The starting design is a nanobody that sits against the helices and C-terminal tail of a response regulator transcription factor from Actinomycetes. All structures and effects on binding described here are computed predictions, with no experimental measurement behind them.

Target sequence: MRLLEHVHDRRTRDDAAADRLSGQEAKVVTRVARGWTNNEVAADLNLSLSTVKTHLGRIQDKLSLRNRVEIAAWAWEHGIVR

Starting nanobody, numbered sequentially along the chain rather than by an antibody scheme: QVQLVESGGGLVRTGGSLRLSCAASGSVSSIFLWKWYRQAPGLQREWIATILNPEFIVYASSVEGRFTGSRENEETVYLYLNNLEPEDTAVYYCEVRMRGTRDTYWGQGTQVTVSS

Predicted structure:
Amino acid sequence: MRLLEHVHDRRTRDDAAADRLSGQEAKVVTRVARGWTNNEVAADLNLSLSTVKTHLGRIQDKLSLRNRVEIAAWAWEHGIVR
Amino acid sequence: QVQLVESGGGLVRTGGSLRLSCAASGSVSSIFLWKWYRQAPGLQREWIATILNPEFIVYASSVEGRFTGSRENEETVYLYLNNLEPEDTAVYYCEVRMRGTRDTYWGQGTQVTVSS
Repeated sequence: MRLLEHVHDRRTRDDAAADRLSGQEAKVVTRVARGWTNNEVAADLNLSLSTVKTHLGRIQDKLSLRNRVEIAAWAWEHGIVR
Repeated sequence: QVQLVESGGGLVRTGGSLRLSCAASGSVSSIFLWKWYRQAPGLQREWIATILNPEFIVYASSVEGRFTGSRENEETVYLYLNNLEPEDTAVYYCEVRMRGTRDTYWGQGTQVTVSS
């Protein structure tokens, strides 16, 4: 299996998963990429802490990311926030 | 390969509003995301917004609440500029990044001028 073919296939799957992200998830991703804590995100978006954690879990599941650090890295790597 | 044409710029007074559009042609179905940037004279290009899908739109903090992006079809995105201030004067650019490869294409820009 060629390396370039593996990278292309992974990006194609990642691109398809990104198509399913929601508007509320976008607001959470933006704040996480800015380095905000869950409490800061909750306060800014007028959400409960548990709702923020639910959004983070959904983002992680959809994008196959392990934690909020990887969410921020994903946002910067793909040019979501810059 | 994609070509982009921005339009909708013009001269508007402080407090005014404009709608910018970016129309794509070519391999439109292969677009991963759309971005809006602006560049004022003598400054670096500034990221404004990213449109990943019709519901997933992120904004720079400097414009959040005043600017709204949208994608109504696969070929066109918009940027609604509200409560414009002289500091918003710039050439506004559209950029796309392609699925898989992340190849990048830019439009030539549309001028927005906000007078006091």

The nanobody's CDR2 covers a nonpolar patch formed by target Leu21, Ala26, Val29 and Ile80, while CDR3 arginines pair with target Asp15 and Asp19. Binder Lys35, Tyr37 and Trp47 hold the target's tail, and binder Glu64 pairs with target Arg31 and Arg34. Each round makes replacements in the baseline, the best design so far, and is judged against it.

Round 1. Binder Phe32 in CDR1 rests on target Asp15 and Ala18, and Val58 in CDR2 on target Ala26 and Ile80. What does Phe32→Leu/Val58→Arg do?

Prediction: The pair greatly impairs binding, and no reliable pose emerges. Burying a charge on the nonpolar patch is a plausible cause, though this round cannot separate the two replacements.

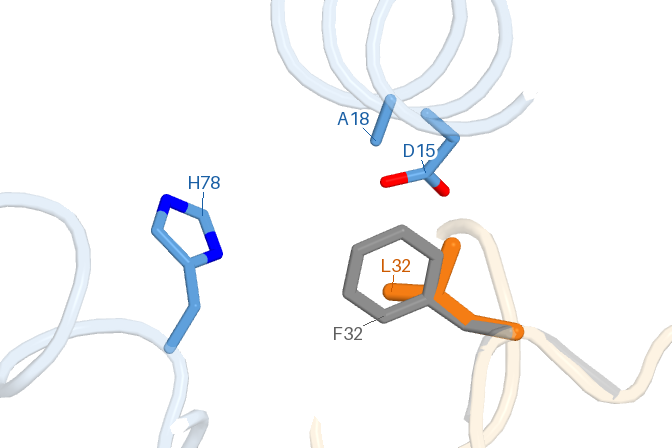
Phe32→Leu overlaid on the baseline pose, with the old side chain gray, the new one orange, and target Asp15, Ala18 and His78 blue. Here and below, any dashes link polar atoms that lie close in one sampled model; the description keeps to bonds found in a majority of the models.

Round 2. Binder Asn53 in CDR2 hydrogen-bonds to the backbone of target Ala18, Asp19 and Leu21. Arg99 in CDR3 lies against target Asp15 and forms a salt bridge with Asp19. How does Asn53→Thr/Arg99→Ser fare?

Prediction: The complex is strongly destabilized, and its arrangement becomes uncertain. Threonine may not reproduce the amide's hydrogen bonds, and serine cannot form a salt bridge, so either could be responsible.

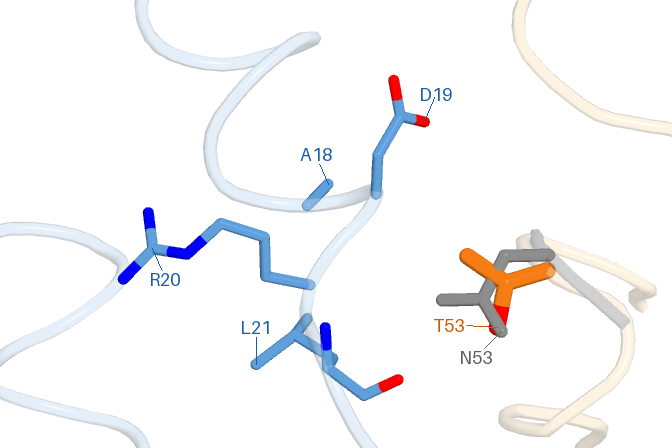
Asn53→Thr overlaid on the baseline pose, with target Ala18, Asp19, Arg20 and Leu21.

Round 3. In CDR2, Leu52 contacts target Ala18 and Ile80, while Phe56 covers target Leu21, Ala26, Val29 and Ile80. What follows from Leu52→Phe/Phe56→Tyr?

Prediction: Binding is severely impaired. Phe52 lies on target Ala26, Thr30 and Ile80, while Tyr56 moves to Ala26, Lys27 and Thr30 and hydrogen-bonds to Arg31. Binder Tyr37 loses its bond to the target's tail. The added bulk seems to shift the loop at the expense of existing contacts.

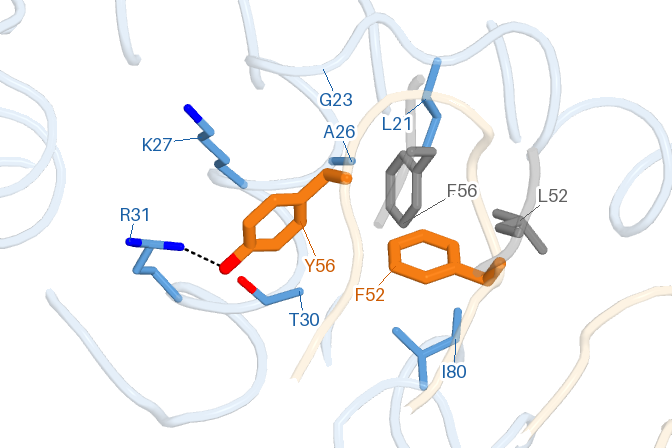
Leu52→Phe/Phe56→Tyr with nearby target residues, including Leu21, Ala26, Thr30, Arg31 and Ile80.

Round 4. Binder Phe56 still covers the nonpolar patch. What is the effect of Phe56→Ala?

Prediction: It improves binding and enters the baseline. Ala56 only grazes target Leu21, Ser22, Gly23 and Ala26. Binder Leu33 gains target Ile80 and Val58 gains Thr30, while Leu52 leaves Ala18. Removing the ring may let its neighbors settle better, so extensive contact need not mean a good fit.

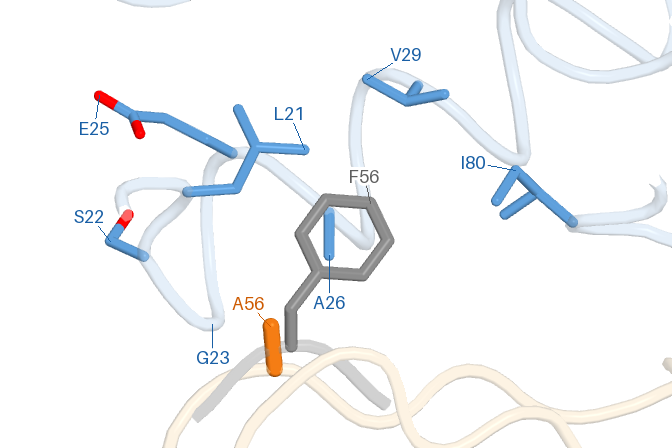
Phe56→Ala with target residues including Leu21, Gly23, Ala26, Val29 and Ile80.

Round 5. Binder Leu33 in CDR1 now leans on target Ile80, and Ala56 skims target Leu21 through Gly23 and Ala26. How does the complex respond to Leu33→His/Ala56→Lys?

Prediction: It is greatly destabilized, leaving no dependable pose. Both replacements bring polar groups toward largely nonpolar surface, a likely cost that cannot be assigned to either alone.

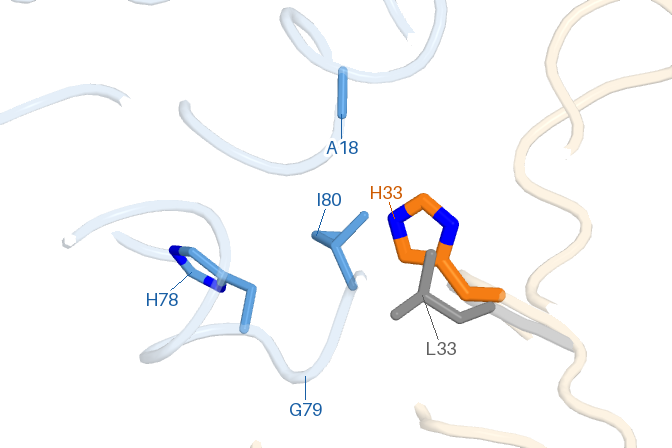
Leu33→His overlaid on the baseline pose, with target Ala18, His78, Gly79 and Ile80.

Round 6. Binder Thr50 in CDR2 sits against target Ile80 and hydrogen-bonds to its backbone. What happens with Thr50→Trp?

Prediction: This replacement sharply impairs binding, and the nanobody cannot be placed with confidence. Tryptophan lacks the hydroxyl and probably needs more room than the tail allows.

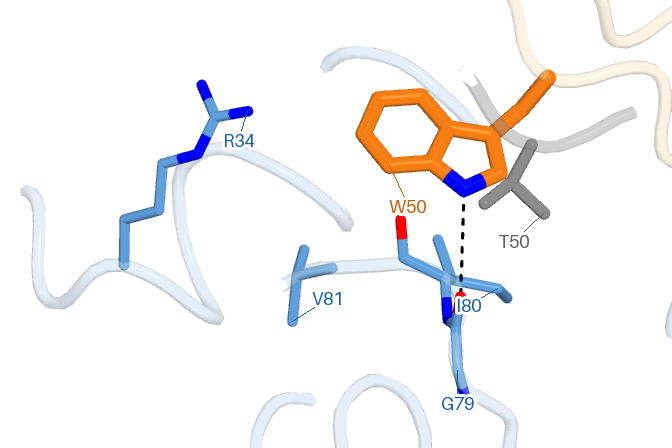
Thr50→Trp with target Arg34, Gly79, Ile80 and Val81.

Round 7. Binder Phe32 contacts target Asp15 and Ala18, and Val58 now contacts target Ala26 and Thr30. What does Phe32→Leu/Val58→Phe bring?

Prediction: The pair stabilizes the complex, and both replacements are kept. Leu32 lightly brushes target Asp14, Asp15 and Ala18. Phe58 covers target Leu21, Ala26, Val29 and Ile80, the very patch Phe56 once occupied, while binder Leu33 and Leu52 ease off Ile80. A ring may fit this patch better from position 58. Leu32 also appeared in round 1, which suggests that position 58 makes the difference, although the baselines differ and neither replacement is tested alone.

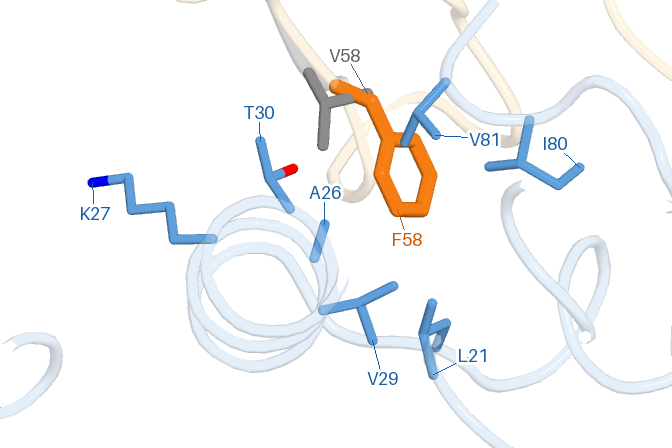
Val58→Phe with target residues including Leu21, Ala26, Val29, Thr30 and Ile80.

Round 8. Binder Thr50 retains its hydrogen bond to the backbone of target Ile80, and Ala56 rests on target Leu21. What comes of Thr50→Ser/Ala56→Gln?

Prediction: Binding is heavily impaired, with no trustworthy pose. Serine keeps the hydroxyl but loses a methyl group that may help orient it, and glutamine may crowd the space beside Leu21. Their shares of the loss are unknown.

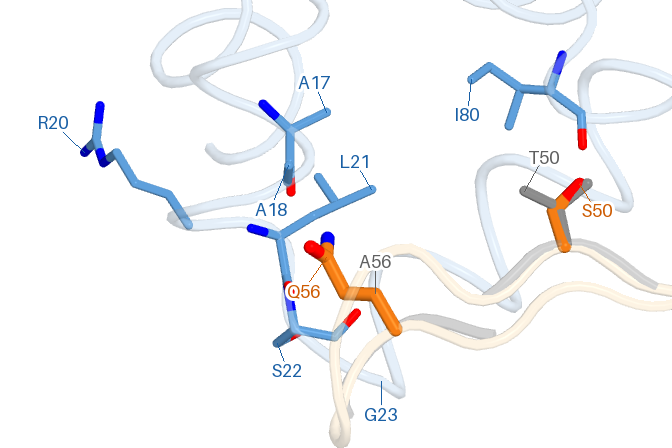
Thr50→Ser/Ala56→Gln overlaid on the baseline pose, with target residues including Ala18, Leu21, Gly23 and Ile80.

Round 9. Binder Leu52 now lies on target Ala17 and Ala18. Where does Leu52→Tyr lead?

Prediction: It strongly destabilizes the complex. Tyr52 contacts target Ala18 and Ile80, and binder Gly100 loses its backbone hydrogen bond to target Arg11. Together with round 3, this suggests that a ring fits poorly here.

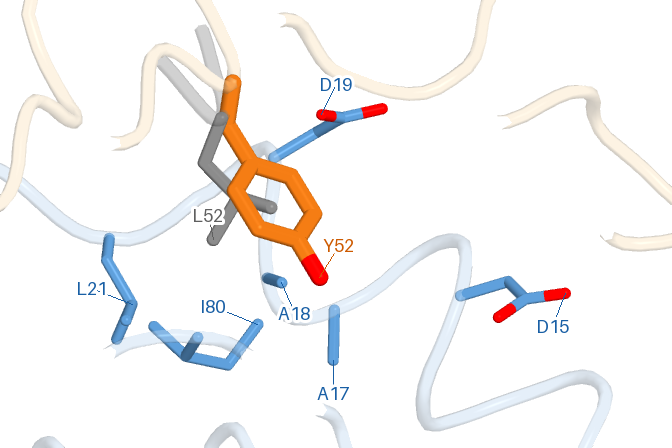
Leu52→Tyr with target residues including Ala17, Ala18, Leu21 and Ile80.

Round 10. Binder Leu33 makes only glancing contact with target Ile80. How does its isomer compare, in Leu33→Ile?

Prediction: Binding is greatly impaired. Ile33 makes the same faint contact, but binder Lys35 loses its backbone bond to target Arg82 and sits near that residue's like charge. Binder Arg99 also loses its salt bridge to target Asp19. Branching closer to the backbone may disturb these neighbors.

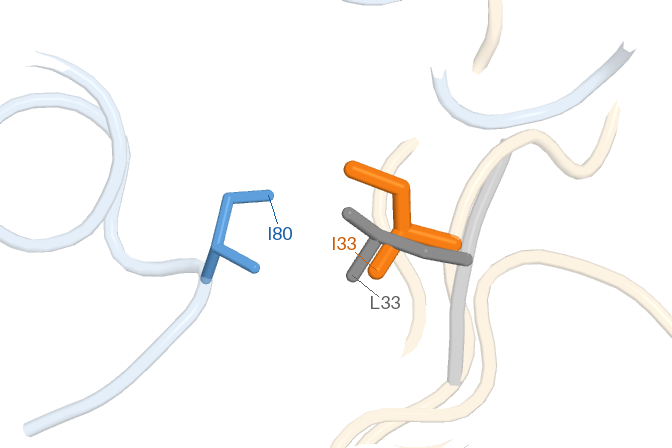
Leu33→Ile with target Ile80.

Round 11. Binder Ile57 in CDR2 scarcely reaches target Ala26. What is the result of Ile57→Phe?

Prediction: The replacement improves binding and is carried forward. Phe57 is just as peripheral, but neighboring Phe58 gains contact with target Val81. Direct contacts do not explain the benefit, which may come from how the loop is held.

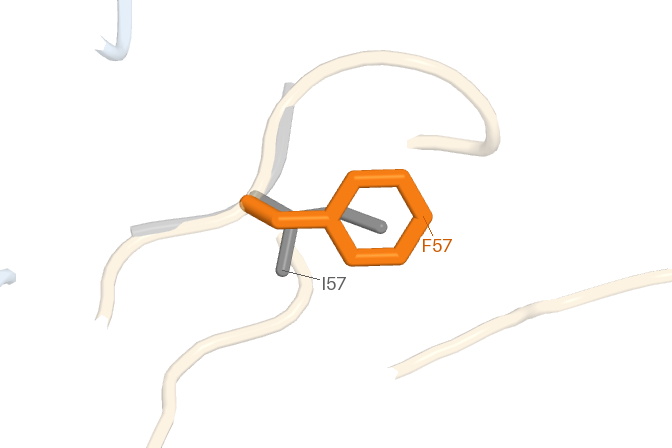
Ile57→Phe, with no target residue near enough to be drawn.

Round 12. Binder Arg99 forms salt bridges with target Asp15 and Asp19. What does Arg99→Pro do to the interface?

Prediction: The complex is severely destabilized. Pro99 makes no lasting target contact, and binder Arg102 loses its own salt bridge to target Asp15. Beyond removing the charge, proline probably constrains CDR3.

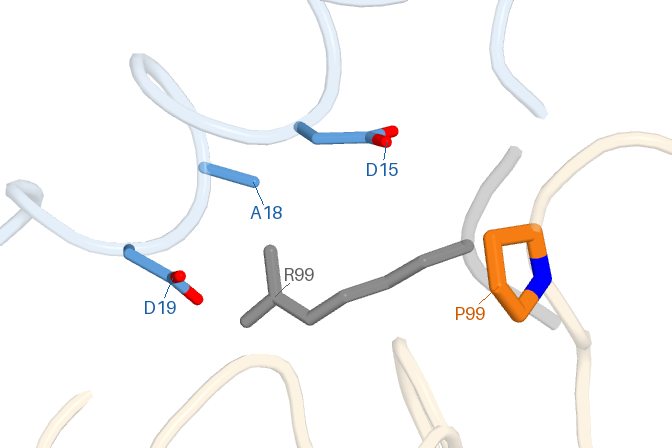
Arg99→Pro with target Asp15, Ala18 and Asp19.

Round 13. With Arg99 again paired to target Asp15 and Asp19 in the baseline, how does Arg99→Gln fare?

Prediction: It impairs binding, though less than proline does. Gln99 only brushes target Asp15, and new hydrogen bonds from binder Asn53 and Gly100 do not make up the loss. This acidic surface appears to favor a positive charge over a neutral polar group.

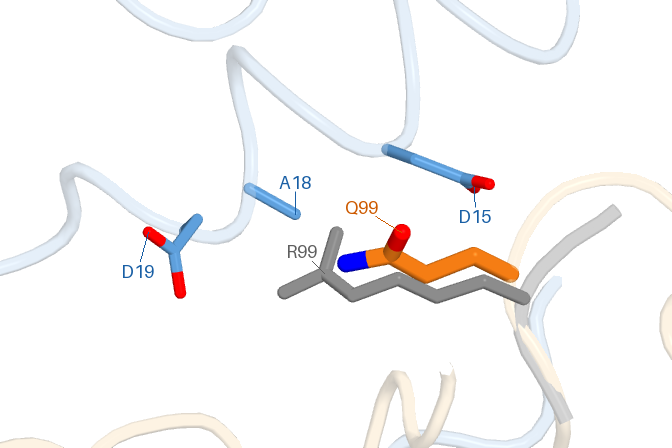
Arg99→Gln with target Asp15, Ala18 and Asp19.

Round 14. Binder Tyr59 in CDR2 hydrogen-bonds through its backbone to target Arg34. What follows from Tyr59→His?

Prediction: Binding is sharply impaired, and no clear pose is found. Histidine could make the same backbone bond, so that contact does not explain the result. The tyrosine ring may support the nanobody's local structure.

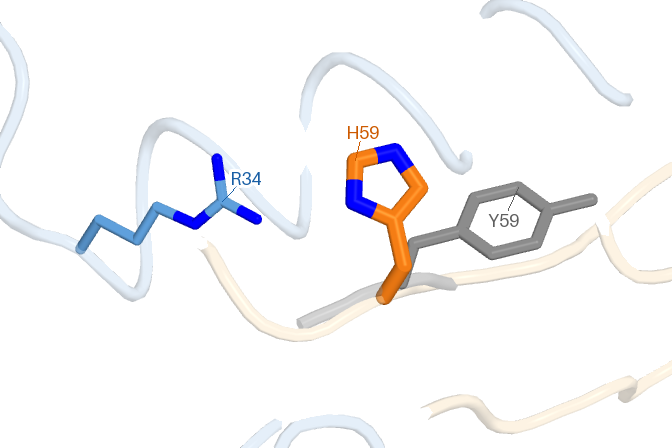
Tyr59→His with target Arg34.

Round 15. Binder Phe57 just skims target Ala26. What is the effect of Phe57→Asp?

Prediction: It greatly destabilizes the complex. Asp57 also skims Ala26, but binder Phe58 loses target Val81 and Leu32 loses target Asp14. As in round 11, the effect seems indirect, with a large nonpolar residue supporting the loop better than a small charged one.

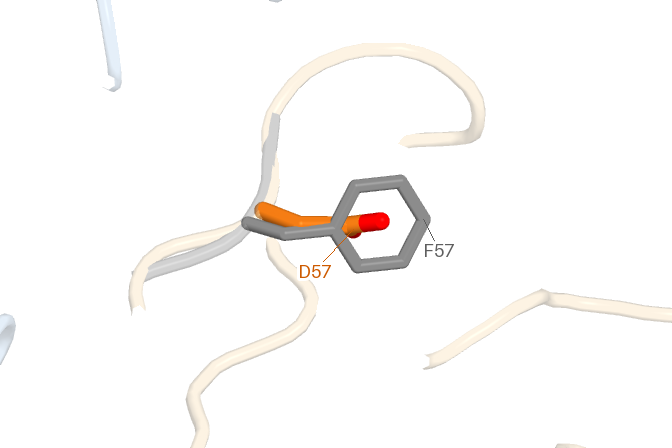
Phe57→Asp, with no target residue within drawing range.

Round 16. Binder Arg102 in CDR3 forms a salt bridge with target Asp15. What happens with Arg102→Tyr?

Prediction: Binding is essentially unchanged, and the baseline keeps arginine. Tyr102 lies against target Arg11 and Asp14 and hydrogen-bonds to Asp14, which may offset the lost salt bridge.

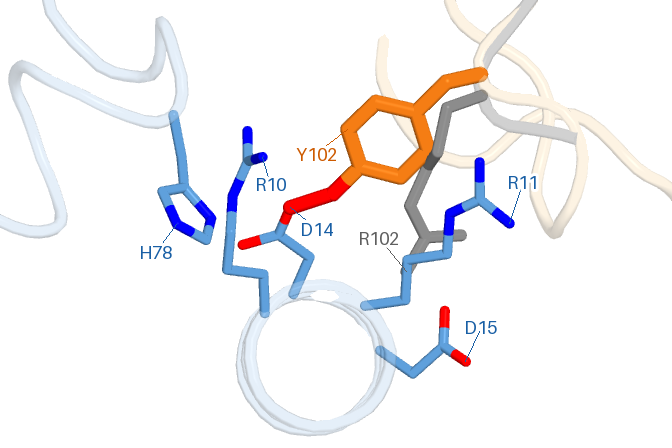
Arg102→Tyr with target Arg10, Arg11, Asp14, Asp15 and His78.

The best design carries Phe32→Leu/Phe56→Ala/Ile57→Phe/Val58→Phe. It has a confidently modelled interface and is predicted to bind far better than the starting nanobody.

Final sequence: QVQLVESGGGLVRTGGSLRLSCAASGSVSSILLWKWYRQAPGLQREWIATILNPEAFFYASSVEGRFTGSRENEETVYLYLNNLEPEDTAVYYCEVRMRGTRDTYWGQGTQVTVSS

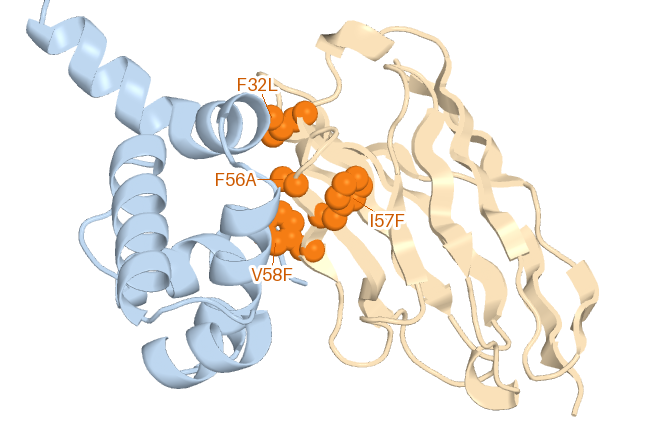
The whole final complex, with the target pale blue, the binder pale orange, and side chains that differ from the start as orange spheres.

For this target, the predictions favor an aromatic ring at binder position 58 over the nonpolar patch, with a small residue at 56, a large nonpolar one at 57 and leucine at 52. They favor arginine at binder position 99 for target Asp15 and Asp19, whereas 102 accepts arginine or tyrosine. The favored design also keeps binder Lys35, Tyr37, Thr50 and Asn53 bonded to the target's backbone, Trp47 against its tail, and Glu64 paired with target Arg31 and Arg34.

In the binder, the predictions argue against rings at 50 and 52, aspartate at 57, loss of the charge at 99, and even conservative-looking replacements of Leu33 and Tyr59. Long polar side chains at 56 and 58 also look unfavorable, though they were tried only alongside other replacements.